# Tuning a nanobody against an RsaL-like helix-turn-helix protein

An aspartate on a helix of the target is the most distinctive residue at this site, meeting the starting nanobody's CDR1 through a salt bridge and hydrogen bonds. The target is an RsaL-like HTH domain-containing protein from Pseudomonas, possibly just one domain of it.

Target: MKLLNTSTVREVARQAISLRLDQKQSQTEFWSRFGISQACASRIECTSQVPAPVYILLRLYLSGRLQESDLAQRPQ

Starting nanobody: QVQLVESGGGLAQAGGSLRLSCAASGRTSSSYYMAWFRQPPGKEREFVAAGLGALFFTYYADSVKGRFTISRDNAKNTVYLQMNSLKPEDTAVYYCAAVRVGRSISAENVDYWGQGTQVTVSS

Folding the sequences together gives this model.
């Protein structure tokens, strides 16, 4: 899986981390919505290296193109 | 808490320009979308423009597209609305609004409103 680490990607990763902390969510609670494991989430937050599919989802979510209901959620 | 303070409203002639500012206090840059709404006389608040996400993707109501520009200064935690080619129908009270990331931009989802700034455009 291709890992991205440009200035734009780092800015998006920083916003995601800040959002998670403001919402007082664990890495698992926040990042599982993007379909990734806690281990992957920890790596993203430590390195700002983001798998390309995750970055695409993050960008769409943070920019308002996707809403919370569009992300992974518990079955009803 | 988040406080939003608008400034820059006033009287303009048709075809003129005004620049509105919205200064935010508190933590708004990562957790909230920033948007402008307006309330024309005798009408409900309507969406004008929004800047979303770390990359500040911009969205505009059709009635202002091409005439208004939303921008941001992250160092000052301030959002701007540059209003060009003003028309009398742009007359309204303009409100800065904060909407929590993950929600659609609508008046019903606004978590914090500013006090509003009057814009009056004469013909």
């Amino acid at each position: 899986m291709k890992l991205l680490n440009t200035s734009t990607v780092r800015e998006v990763a920083r916003q995601a981390i800040s959002l998670r902390l403001d919402q007082k969510q664990s890495q698992t609670e926040f990042w599982s919505r993007f379909g990734i494991s806690q281990a992957c989430a920890s790596r993203i937050e430590c390195t700002s290296q983001v798998p390309a599919p995750v970055y695409i989802l993050l960008r769409l979510y943070l920019s308002g193109r996707l809403q919370e209901s569009d992300l992974a959620q518990r079955p009803q | 808490q988040v406080q939003l303070v608008e400034s820059g409203g006033g009287l303009a002639q048709a075809g003129g320009s005004l620049r509105l500012s919205c200064a935010a206090s508190g933590r708004t840059s990562s957790s909230y979308y920033m948007a402008w709404f307006r309330q024309p006389p005798g009408k409900e608040r309507e969406f004008v423009a929004a800047g979303l996400g770390a990359l500040f993707f911009t969205y505009y109501a059709d009635s202002v597209k091409g005439r208004f520009t939303i921008s941001r200064d992250n160092a000052k935690n301030t959002v701007y609305l540059q209003m060009n080619s003003l028309k009398p129908e742009d007359t309204a009270v303009y409100y800065c609004a904060a909407v929590r990331v993950g929600r659609s931009i609508s008046a019903e989802n606004v978590d914090y409103w500013g006090q509003g700034t009057q814009v009056t455009v004469s013909s």

Structures and outcomes here are all computed, with every effect judged from a predicted interface and none measured. Numbering is sequential along each chain. Each variant is compared with the parent, the best design so far.

## 1. R27K, L55S, V101Q

This combination is predicted to bind worse, and no reliable pose emerges. In the parent, Arg27 (CDR1) forms a salt bridge with target Asp22, Leu55 (CDR2) rests against target Thr8, Val12 and Arg59, and Val101 (CDR3) meets target Leu19, Tyr61 and Leu62. Lysine keeps the charge, so the lost hydrophobic surface is the likelier cost.

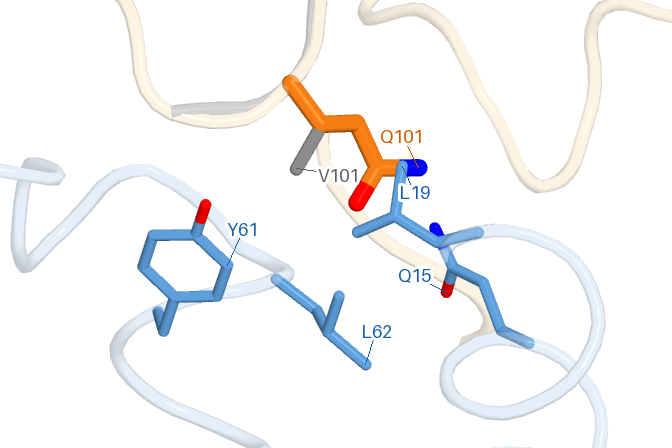
V101Q laid onto the parent's pose, with the old side chain gray, the new one orange, and target Gln15, Leu19, Tyr61 and Leu62 blue. These views use one predicted model apiece and draw its polar contacts as dashes; the text goes by what most predictions agree on, which may be fewer bonds.

## 2. Y33I, G53F, G102V

These mutations are predicted to diminish binding, leaving the placement uncertain. Isoleucine cannot reproduce the hydrogen bonds from Tyr33 (CDR1) to the target backbone at Tyr61 and Gly64. Gly53 (CDR2) and Gly102 (CDR3) bond backbone to backbone with target Leu62 and Glu68 respectively, close approaches that side chains might obstruct.

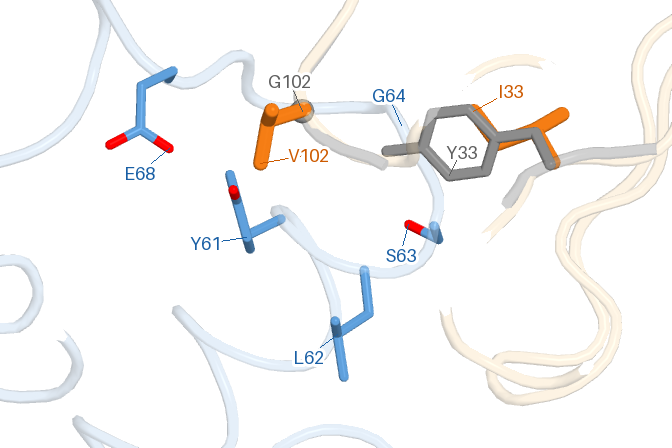
Y33I and G102V laid onto the parent's pose, near target Tyr61, Gly64 and Glu68.

## 3. S31H, Y33G, F57Y

The variant is predicted to bind worse and cannot be docked convincingly. Histidine may fit poorly where Ser31 (CDR1) hydrogen-bonds to target Asp22, and glycine deletes the Tyr33 side chain. Adding a hydroxyl to Phe57 (CDR2), which touches target Ser63, looks milder, though its effect is not separated.

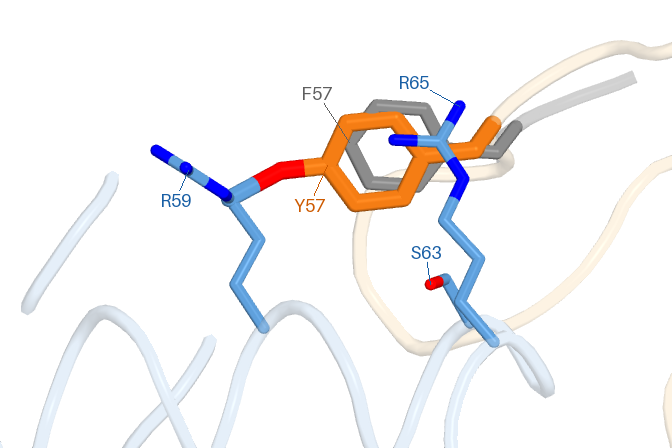
F57Y with target Arg59, Ser63 and Arg65.

## 4. F57Q, V99Q, S104V

This trio is predicted to boost binding and becomes the parent. The pose shifts: Gln57 lies against target Gln15, whereas Phe57 met Ser63. In CDR3, Ser104 only grazed target Gln67, but Val104 contacts target Leu66, a natural hydrophobic partner. Position 99 has no lasting contact either way.

Nanobody Tyr33 gains a hydrogen bond to the target's Leu62 backbone, Tyr59 settles against target Ser63, and Ile105 pairs backbones with target Gly64. Some contacts go, including Ala54's bond to target Gln15. No single mutation can take the credit.

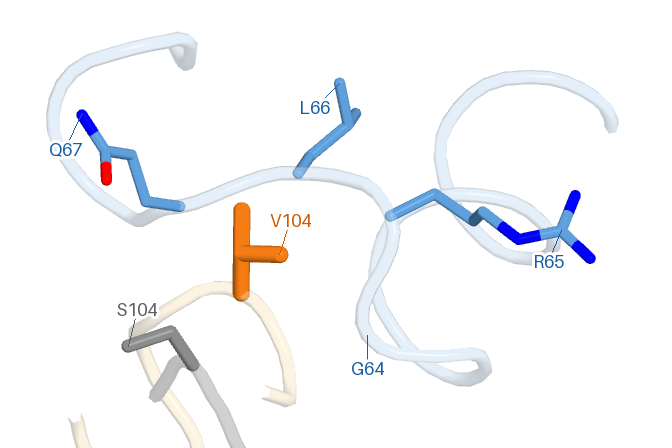
S104V beside target Leu66 and Gln67.

## 5. Q57Y, G102D, I105P

Together these are predicted to be highly damaging, with no dependable pose. Proline lacks an amide hydrogen and could disrupt Ile105's backbone bond to target Gly64. Asp102 would bring negative charge toward target Glu68, and Tyr57 adds bulk beside target Gln15.

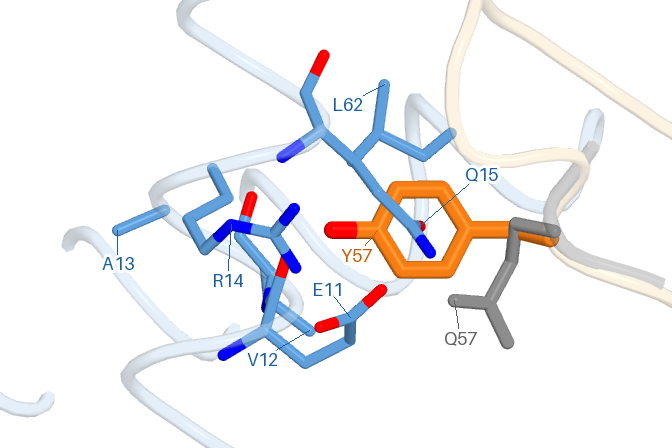
Q57Y laid onto the parent's pose, near target Val12 and Gln15.

## 6. E108S

This CDR3 mutation is predicted to be advantageous and is carried forward. Neither Glu108 nor Ser108 touches the target consistently, so contacts do not explain the gain. An indirect effect on charge or loop shape is possible.

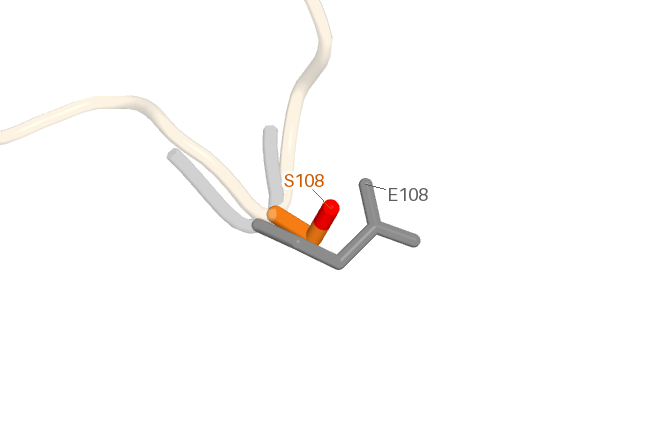
E108S, with no target residue near enough to draw.

## 7. S31G, Y59F, G102F

The result is predicted to bind much worse, without a credible pose. Two hydroxyls disappear: Ser31's, which bonds to target Asp22, and that of Tyr59 (CDR2), whose partner is the target's Leu62 backbone. Phe102 may also crowd the approach to target Glu68.

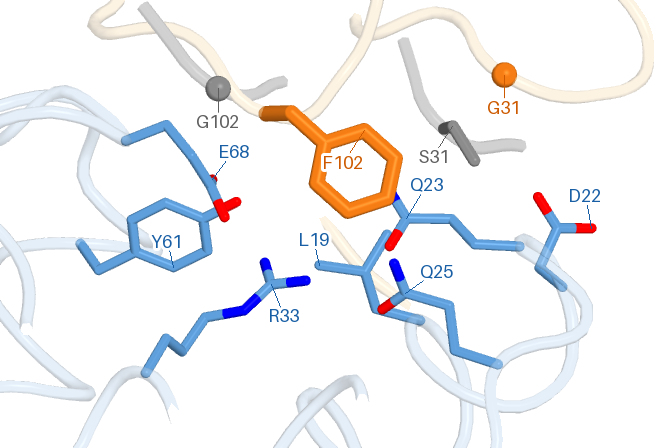
G102F and S31G laid onto the parent's pose, near target Asp22 and Glu68.

## 8. I105L

The swap is predicted to be tolerated, with essentially no change, so the parent stays. Leucine, an isomer of isoleucine, keeps both the backbone bond and the packing at target Gly64. Nanobody Ser31 loses its hydrogen bonds to target Asp22, with no apparent net cost.

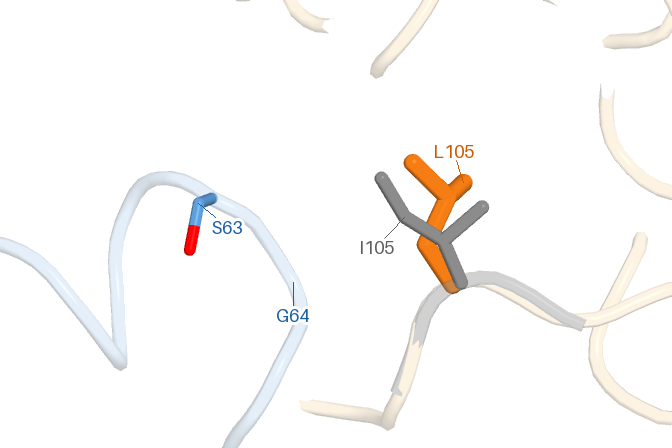
I105L beside target Ser63 and Gly64.

## 9. L52N, Y59N, G102A

This set is predicted to diminish binding sharply, and the pose becomes uncertain. Leu52 (CDR2) covers target Gln15 and Leu62, while Tyr59 covers target Leu62 and Ser63. Polar asparagines probably shield that leucine poorly, and Ala102 adds a methyl where the backbone meets target Glu68.

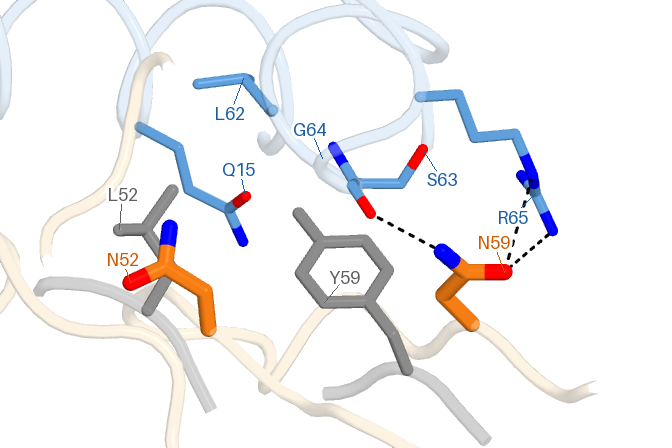
Y59N and L52N near target Gln15, Leu62 and Ser63.

## 10. S29Y, S31N, L52F

These changes are predicted to be severely damaging, and no trustworthy complex forms. Ser29 and Ser31 in CDR1 both hydrogen-bond to target Asp22, and longer replacements may misplace their donors. Phe52 remains hydrophobic but could be too bulky against target Gln15 and Leu62.

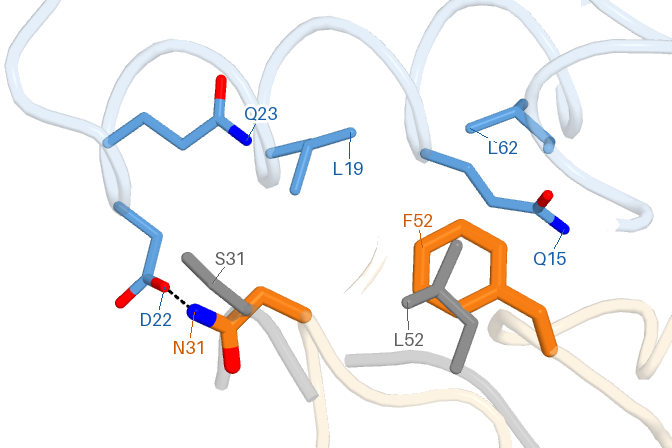
S31N and L52F near target Gln15, Asp22 and Leu62.

## 11. S30G, L52I, G102S

Though chemically modest, the variant is predicted to bind far worse and has no settled placement. Glycine removes the Ser30 hydroxyl beside target Asp22, Ile52 alters the shape facing target Gln15 and Leu62, and Ser102 adds a side chain near target Glu68. Any of these could be responsible.

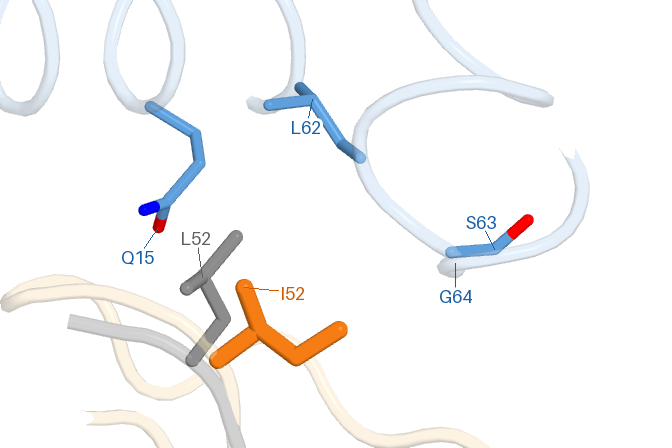
L52I laid onto the parent's pose, near target Gln15 and Leu62.

## 12. S29T, Y59W, G102I

Binding is predicted to diminish greatly, again without a reliable pose. Thr29 retains a hydroxyl for target Asp22. The larger Trp59 probably cannot copy tyrosine's bond to the target's Leu62 backbone, and branched Ile102 may hinder the pairing with target Glu68.

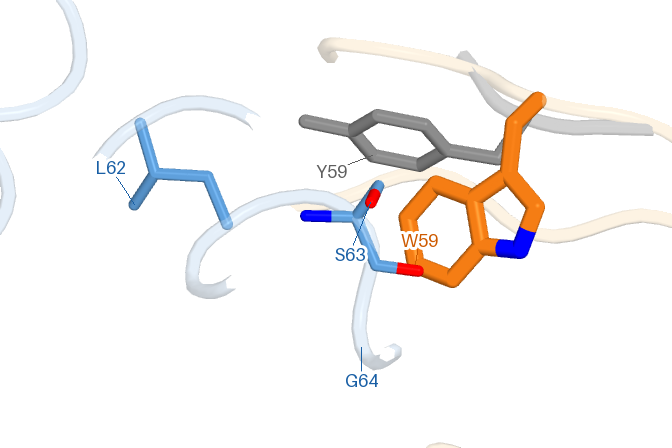
Y59W laid onto the parent's pose, beside target Leu62, Ser63 and Gly64.

## 13. A54Y, V101I, I105L

This variant is predicted to bind better and takes over as parent. Ile101 keeps valine's contacts with target Leu19 and Tyr61 and also reaches Leu62, plausibly filling this hydrophobic patch more completely. Leu105 preserves the target Gly64 contacts. In CDR2, Ala54 brushed target Ser18, while Tyr54 has no persistent partner. Nanobody Ser30 switches its hydrogen bond from target Asp22 to Ser18.

Since I105L alone was neutral, the gain probably involves V101I or A54Y, with the contacts pointing toward V101I.

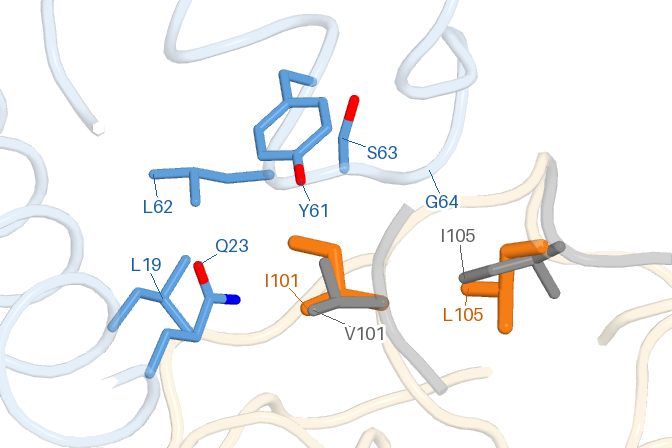
V101I and I105L with target Leu19, Tyr61, Leu62 and Gly64.

## 14. S30A, S31E, L105F

The combination is predicted to be very damaging, leaving no convincing pose. Ala30 cannot supply serine's hydrogen bond to target Ser18, and Glu31 replaces a donor to target Asp22 with a potentially repulsive charge. Phe105 puts a ring against target Gly64.

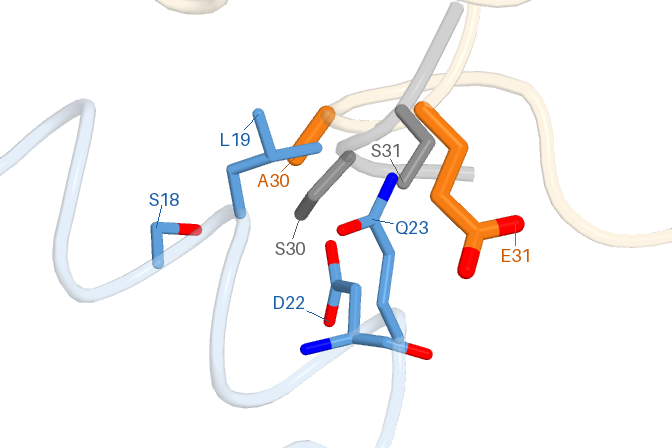
S30A and S31E near target Ser18 and Asp22.

## 15. L105W

On its own, this mutation is predicted to diminish binding substantially. Trp105 keeps the backbone bond to target Gly64 but loses leucine's packing there. Nanobody Tyr33 gains contact with target Ser63 and Gly64, while Ser30 lets go of target Ser18 and Asp22, and Leu52 leaves target Gln15. The large ring seems to unsettle the wider interface.

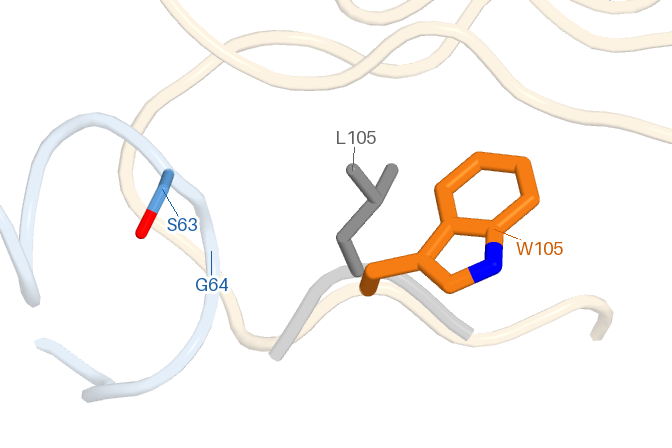
L105W beside target Ser63 and Gly64.

## 16. S31N, Y33G, G53Y

This design is predicted to bind much worse and cannot be placed reliably. Gly33 gives up tyrosine's bonds to the target backbone at Tyr61, Leu62 and Gly64, and Asn31 changes the donor facing target Asp22. Gly53 has no steady contact in this parent, so tyrosine's effect there is unclear.

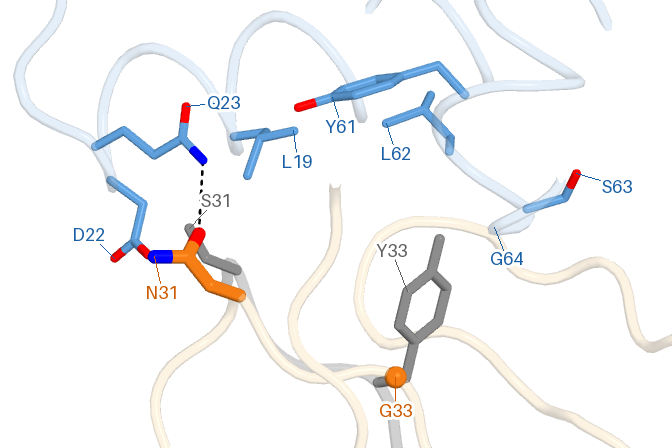
S31N and Y33G near target Asp22, Tyr61, Leu62 and Gly64.

## 17. Y33E

This single change is predicted to be highly damaging, with no dependable pose remaining. Glutamate lacks the ring that rests on target Leu62, and its carboxylate cannot donate hydrogen bonds to backbone carbonyls. The result suggests that losing Tyr33 also hurt the earlier isoleucine and glycine variants.

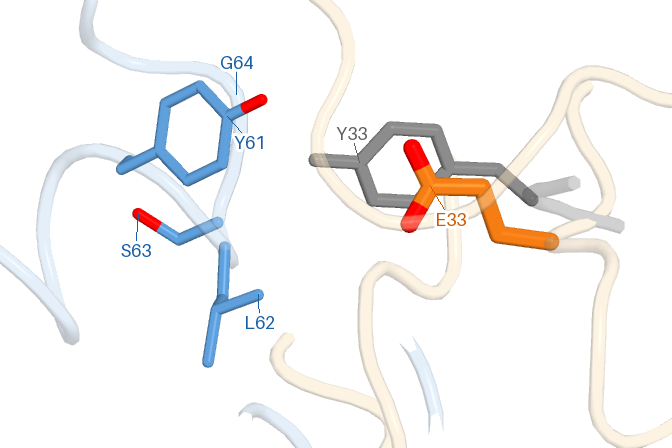
Y33E with target Tyr61, Leu62, Ser63 and Gly64.

## 18. S30I, Y33G, L105F

The trio is predicted to bind far worse, and its placement is unresolved. Ile30 has no hydroxyl for target Ser18, Gly33 abandons the contacts around target Leu62, and Phe105 may fit target Gly64 poorly, as tryptophan seems to.

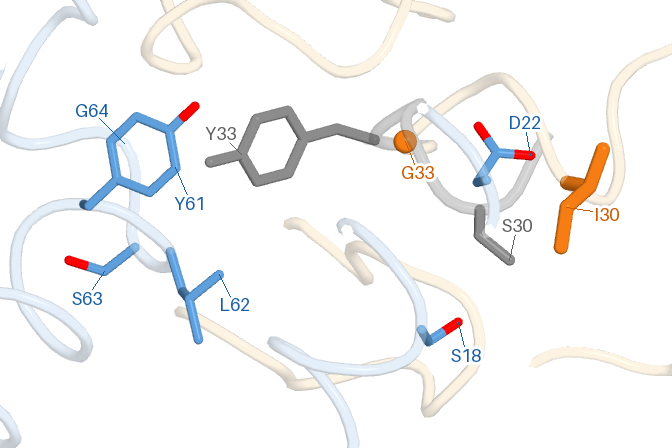
S30I and Y33G laid onto the parent's pose, near target Ser18, Asp22 and Leu62.

## What the target wants

The best design is variant 13, carrying A54Y, F57Q, V99Q, V101I, S104V, I105L and E108S. It has a confidently modelled interface and is predicted to bind far better than the start.

Final nanobody: QVQLVESGGGLAQAGGSLRLSCAASGRTSSSYYMAWFRQPPGKEREFVAAGLGYLFQTYYADSVKGRFTISRDNAKNTVYLQMNSLKPEDTAVYYCAAQRIGRVLSASNVDYWGQGTQVTVSS

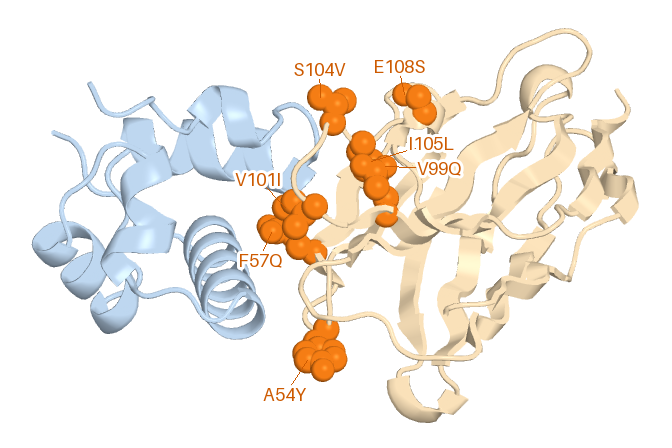
The final complex, with the target pale blue, the nanobody pale orange, and side chains that differ from the start as orange spheres.

The predictions favor a nanobody that grips the target's Tyr61 to Gly64 stretch. Tyrosines at 33 and 59 hydrogen-bond to its backbone, while Leu52 and Ile101 cover target Leu62. Position 105 suits leucine or isoleucine against target Gly64, and Val104 offers a hydrophobic partner for target Leu66.

Serines at 29 to 31 supply small donors for target Ser18 and Asp22, and glycine at 102 pairs backbones with target Glu68. Every variant replacing Gly102 fared worse, but always alongside other mutations. Gln57 against target Val12 belongs to the favored design, as does Ser108, whose benefit remains unexplained.

The predictions argue most directly against glutamate at 33 and tryptophan at 105. More tentatively, they disfavor polar replacements around target Leu62, any side chain at 102, and negative charge facing target Asp22 or Glu68.